The target is bacterial ribosomal RNA large subunit methyltransferase H.

Target sequence: MKVHIVAVGKLKNGYVAEGVKDYYERIKHYIPITMVETKQENPFNMTTKEGFHIVLDAQGKLMTSEEFASFIEDLLTTQSNDVYFYIGGPEGFSEAFKNNAQMRISLSLMTFPHELARLFFLEQLYRALTIIKGEKYHK

Starting minibinder sequence: GVRFDENAKEDIRTLVRILMRTGDPRYYEGVERMLEEYAAEEAGHPKMHELFRAIREELRRMYEEALAQ

All structures and binding effects described here are computed predictions, not experimental measurements.

## Mutant 1: Y27I+E41K+E42A

In binder helix 2, Y27 grazes target M110, E41 forms a salt bridge with target R127, and E42 bonds to target Y23 and R26. Would Y27I+E41K+E42A be a step backward from the starting design?

Yes, predicted binding worsens, and the starting design remains the incumbent, the best so far. No reliable binding arrangement emerges. Losing acidic partners for the target's arginines may contribute, but no single substitution can be blamed.

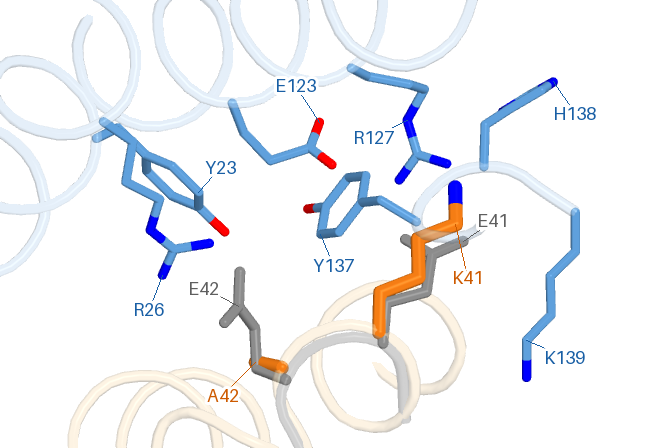
E41K and E42A overlaid on the incumbent's pose near target Y23, R26 and R127, with old side chains gray, new ones orange and target residues blue. Each close-up shows one of several predicted models, with close polar atoms joined by dashes; the text goes by what most predictions agree on, which may be fewer bonds.

## Mutant 2: D11R

D11, in binder helix 1, rests against target P113 and L116, close to the similarly charged E115. Up, down or flat: where does D11R send binding?

Down, by prediction, and the binder cannot be placed with confidence. Arginine might seem a natural partner for target E115, so simple charge pairing is probably a poor guide here.

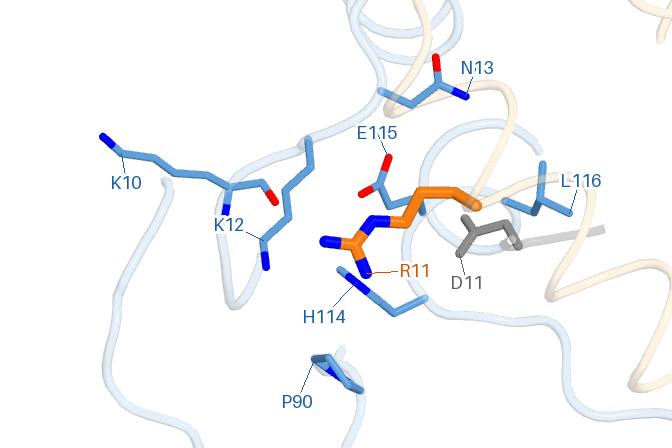
D11R overlaid on the incumbent's pose near target H114, E115 and L116.

## Mutant 3: L51P

L51, in binder helix 3, touches target Y15 and L119. Is there any binding benefit from L51P?

None. It is a predicted liability, with no dependable pose. Proline lacks a backbone amide hydrogen, so it probably distorts the helix while also removing leucine's hydrophobic contacts.

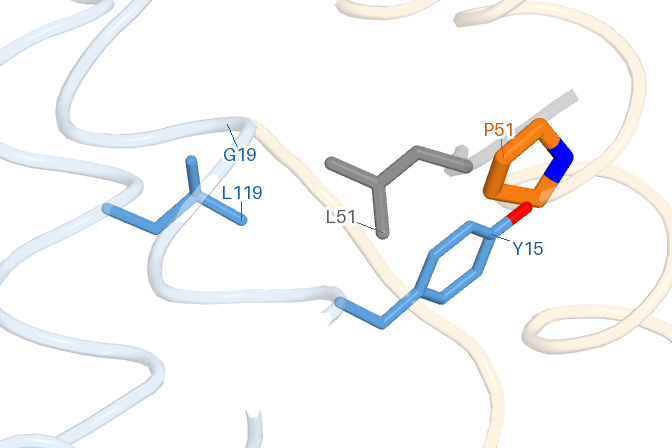
L51P superimposed on the incumbent's pose beside target Y15, G19 and L119.

## Mutant 4: N7W

N7, in binder helix 1, lies against target K12 and N13 and hydrogen-bonds to the K12 backbone. Should N7W go into an affinity-maturation round?

It is optional: modelled binding seems unaffected, and the incumbent stays. Tryptophan touches target K12 without the hydrogen bond, while binder D11 gains a bond to the target's E115 backbone. Loss and gain may cancel.

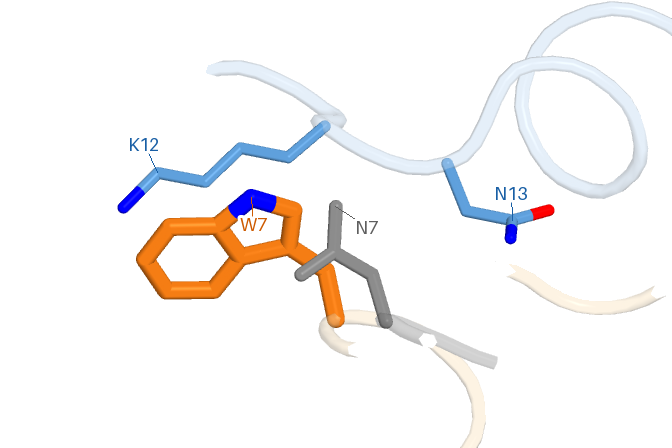
N7W beside target K12 and N13.

## Mutant 5: I55F

I55, in binder helix 3, only brushes target L116 and L119. Does I55F reduce affinity?

Yes, it lowers predicted affinity and leaves the binding mode uncertain. Light contact need not mean spare room, and the rigid ring may crowd the interface or the binder's own core.

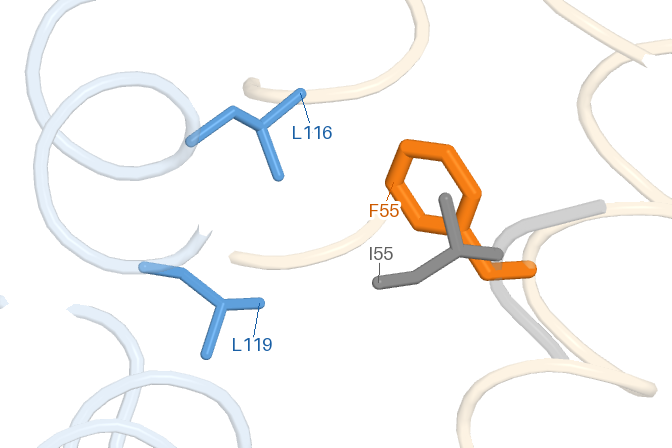
I55F overlaid on the incumbent's pose near target L116 and L119.

## Mutant 6: E41D+M48W+E50V

Binder E41 pairs with target R127. In binder helix 3, M48 sits against target G19, D22 and Y23, while E50 has no lasting target contact. Would E41D+M48W+E50V set the binder back?

Yes, computed binding worsens, and no convincing complex forms. Tryptophan may be too bulky where flexible methionine lies along the target helix, although the other substitutions could also be responsible.

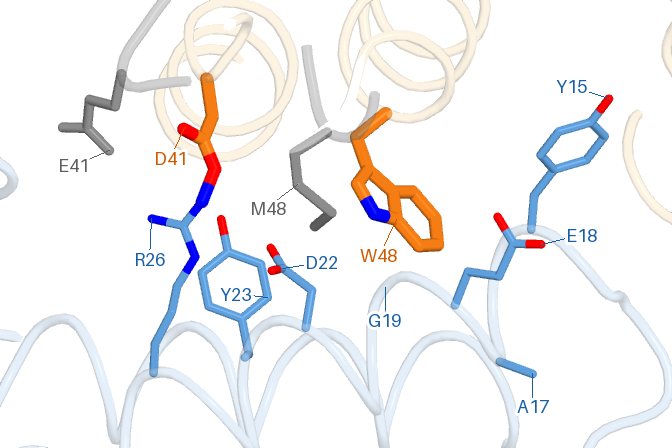
M48W and E41D, with target G19, D22 and Y23 among the residues drawn.

## Mutant 7: E41P

Besides pairing with target R127, binder E41 touches target Y137 and lies near the acidic E123. Does E41P move binding up, move it down or leave it flat?

Flat, as predicted affinity goes, so the incumbent stays. Proline makes no consistent target contact, and the binder adopts a different pose. The tie therefore does not show that the original arrangement tolerates proline.

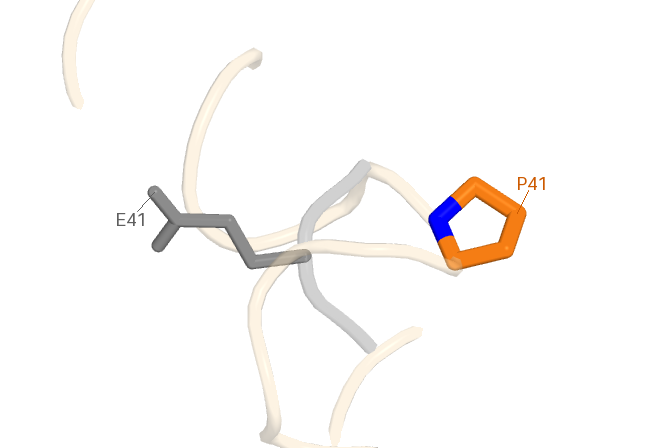
E41P, with the old binder superimposed on the new pose and no target residue near enough to draw.

## Mutant 8: E41W

The incumbent still holds E41 beside target R127 and Y137. Does binding gain anything from E41W?

No, the model makes it a liability and finds no trustworthy pose. Proline also gives up the salt bridge without a net cost, so tryptophan's bulk is a likelier cause than the missing charge alone.

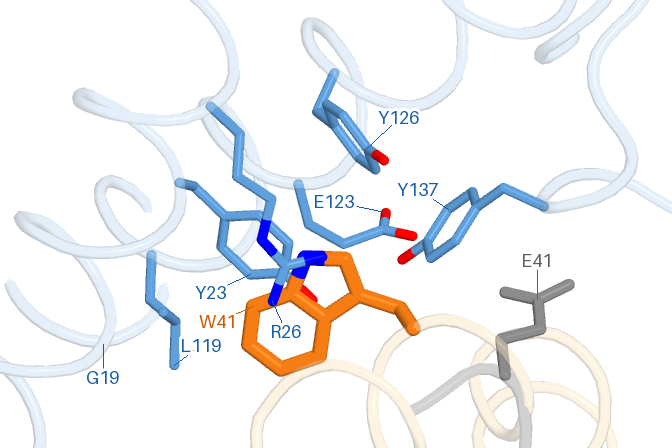
E41W overlaid on the incumbent's pose near target Y23, E123 and Y137.

## Mutant 9: D11E

Binder D11 contacts target P113 and L116, where a target loop runs into a helix. Does D11E belong in an affinity-maturation round?

Yes, it boosts predicted binding greatly, and this mutant becomes the incumbent. E11 keeps those contacts, also leans on target E115, and hydrogen-bonds to the backbone of H114, E115 and L116. Elsewhere, binder I18 meets target P113 and binder E37 pairs with target R127.

The first turn of a helix exposes backbone NH groups. Glutamate's extra methylene probably lets its carboxylate cap them, outweighing repulsion from target E115. Arginine cannot do this, which fits the D11R result.

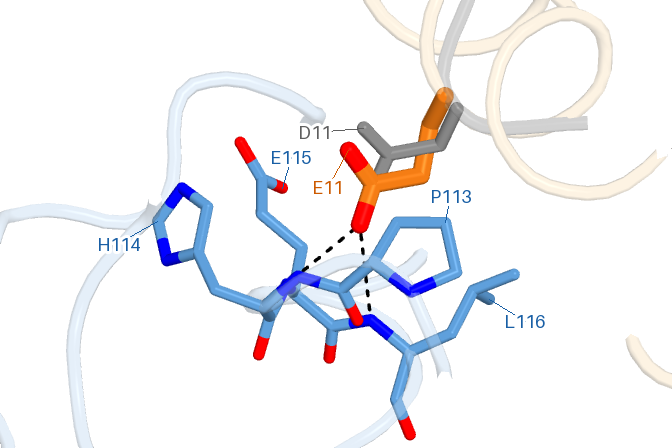
D11E beside target P113, H114, E115 and L116.

## Mutant 10: L15Y+E37Q+L51I

L15, in binder helix 1, nestles against target F112 and P113. Binder E37, in helix 2, pairs with target R127, and binder L51 touches target Y15. Does L15Y+E37Q+L51I weaken the binder's affinity?

Yes, predicted affinity drops sharply, with no well-defined complex. Tyrosine may be too large and polar for leucine's place, but its effect cannot be separated from the lost charge or the reshaped side chain at binder position 51.

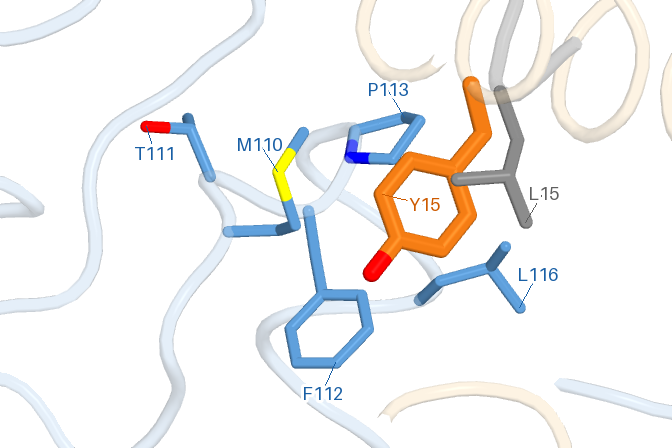
L15Y near target M110, F112 and P113.

## Mutant 11: T14K+F52H+I55V

T14, in binder helix 1, touches target P113. In binder helix 3, F52 presses against target Y23, L119 and F120, while I55 skims target L116 and L119. Would T14K+F52H+I55V be a step backward?

Yes, a long one: modelled binding is much worse and the pose is unresolved. A polar histidine and a smaller valine plausibly weaken the hydrophobic packing, though the lysine may contribute too.

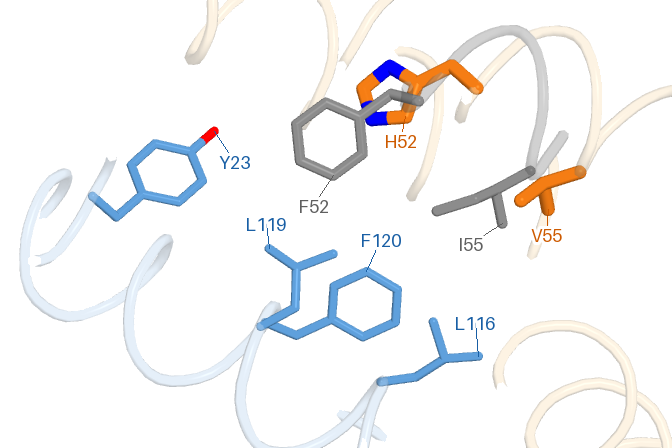
F52H and I55V overlaid on the incumbent's pose near target Y23, L116, L119 and F120.

## Mutant 12: E11K

Binder E11 hydrogen-bonds to the target backbone from H114 to L116, close to the negative E115 side chain. Is binding up, down or flat with E11K?

Far down in the prediction, with no reliable placement. Like arginine, lysine cannot accept hydrogen bonds from backbone NH groups, supporting the idea that capping matters more here than complementing target E115.

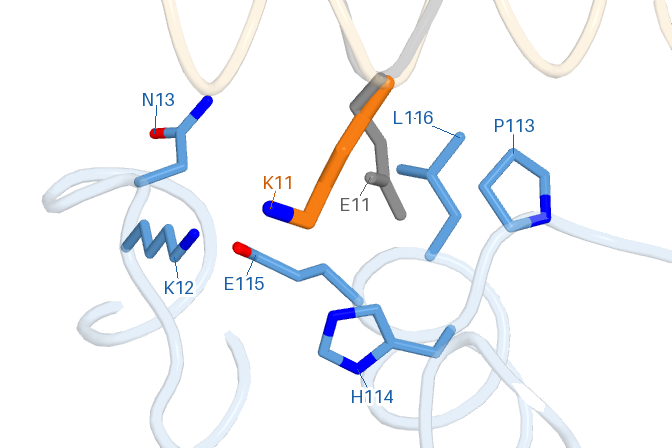
E11K superimposed on the incumbent's pose near target H114, E115 and L116.

## Mutant 13: Y27F

In the incumbent, Y27 of helix 2 rests on target M110. Is there any binding benefit from Y27F?

None; it carries a predicted cost. Phenylalanine contacts target L109 instead of M110. The hydroxyl may help position the ring, but the contacts do not clearly explain the loss.

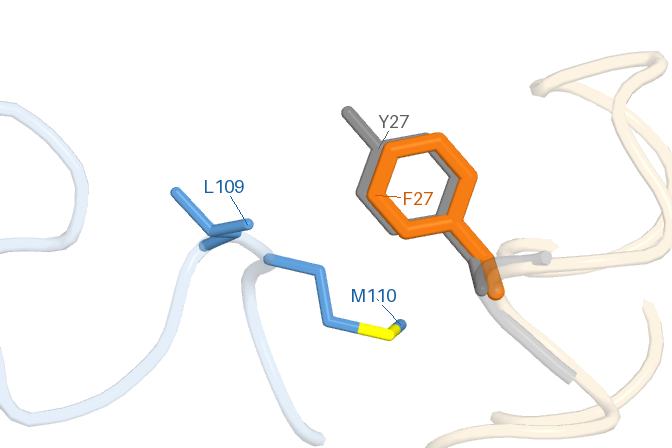
Y27F beside target L109 and M110.

## Mutant 14: A8N+I18M+E37W

In binder helix 1, A8 touches target N13 and I18 touches target P113. Binder E37 forms a salt bridge with target R127. Should A8N+I18M+E37W advance to affinity maturation?

No, it seems to undermine modelled binding severely, and no credible pose remains. Tryptophan removes a charge and adds bulk, which could hurt, but none of these substitutions is tested alone.

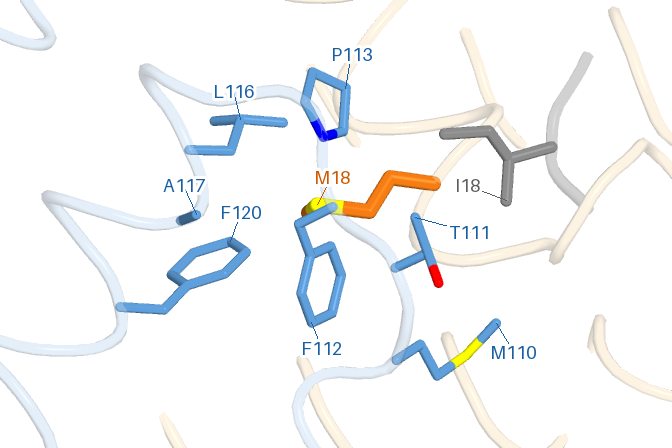
I18M overlaid on the incumbent's pose near target M110, F112 and P113.

## Mutant 15: A8E

Binder A8 offers only a methyl group to target N13, in the loop just before a target helix. Does A8E reduce affinity?

No, it raises predicted affinity substantially, giving a new incumbent that also keeps D11E. E8 lies against target G14, Y15 and V16 and hydrogen-bonds to the backbone of Y15 and V16. Binder F4 regains contact with target Y15, as does binder L51 with target L119. Glutamate again appears to cap the start of a target helix, which alanine's side chain cannot do.

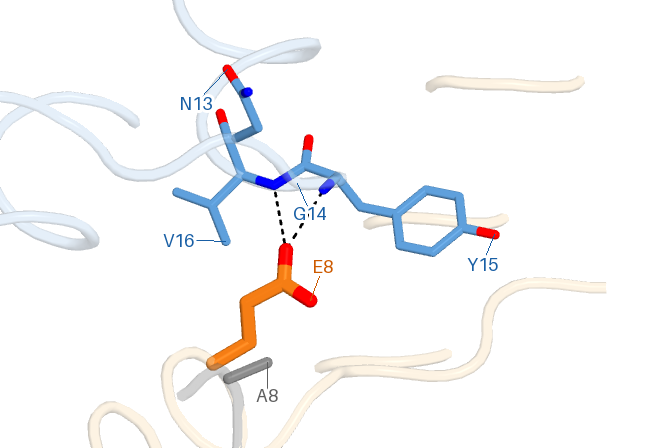
A8E beside target N13, G14, Y15 and V16.

## Mutant 16: E41R

Binder E41 still pairs with target R127 and touches target Y137. Would reversing its charge with E41R be a step backward?

No, for predicted binding it is more like standing still, and the incumbent stays. Arginine contacts target R127 and Y137 and hydrogen-bonds to the target's H138 backbone, while binder E37 loses its salt bridge. The new contacts may offset the lost charge pairs and the repulsion from target R127.

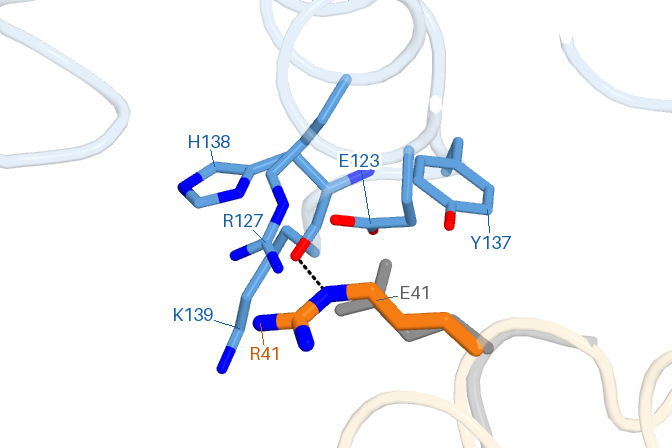
E41R near target R127, Y137 and H138.

## Mutant 17: D5T+I18S+Y38R

D5, in the binder's opening loop, grazes target N13, and binder I18 now touches target M110. Y38, in binder helix 2, rests on target F120 and hydrogen-bonds to target E123 and Q124. Up, down or flat: how does D5T+I18S+Y38R affect binding?

Up, according to the model, and all three substitutions are kept. R38 forms a salt bridge with target E123 despite the nearby positive R127, while binder T5 and S18 make only glancing contact. Binder M34 loses contact with target F112, binder F52 with target L119, and binder E37 gives up its salt bridge. The new charge pair may drive the gain, but no mutant isolates it.

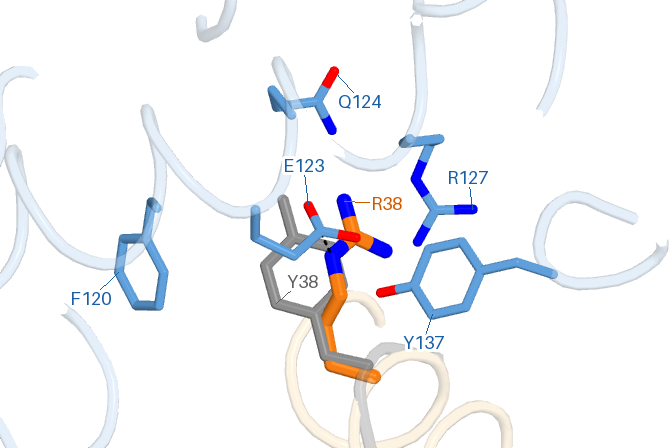
Y38R near target F120, E123, Q124 and R127.

## What this target wants from a binder

The best design overall carries D5T+A8E+D11E+I18S+Y38R. Its interface is confidently modelled, and its predicted binding is far better than the starting design's.

Final sequence: GVRFTENEKEEIRTLVRSLMRTGDPRYYEGVERMLEERAAEEAGHPKMHELFRAIREELRRMYEEALAQ

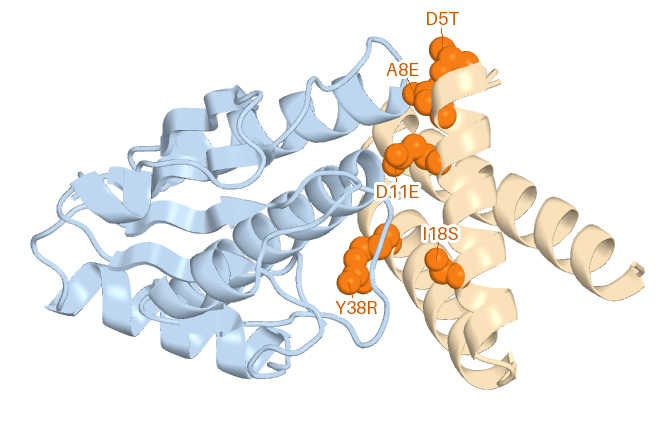
The final complex, with the target pale blue, the binder pale orange and side chains that differ from the start as orange spheres.

The predictions most clearly favor glutamate at binder positions 8 and 11. Each brings a large gain as a single substitution, apparently by capping a target helix, one beginning at Y15 and the other at H114.

The favored designs also keep a hydrophobic face. Binder L15 and V31 cover target F112; binder M34, L35 and F52 surround target F120; binder V2, F4 and L51 meet target Y15; and binder M48 lies against target Y23. At binder position 27, beside target M110, tyrosine is preferred to phenylalanine.

Among the charged contacts, the best design pairs binder E42 with target R26 and binder R38 with target E123, though neither pair is tested alone. Binder position 41 accepts glutamate or arginine about equally.

The predictions argue against a positive charge at binder position 11, proline at 51, tryptophan at 41 and phenylalanine at 55. More tentatively, since the evidence comes from combined substitutions, they discourage large aromatics at 15, 37 and 48 and a polar side chain at 52.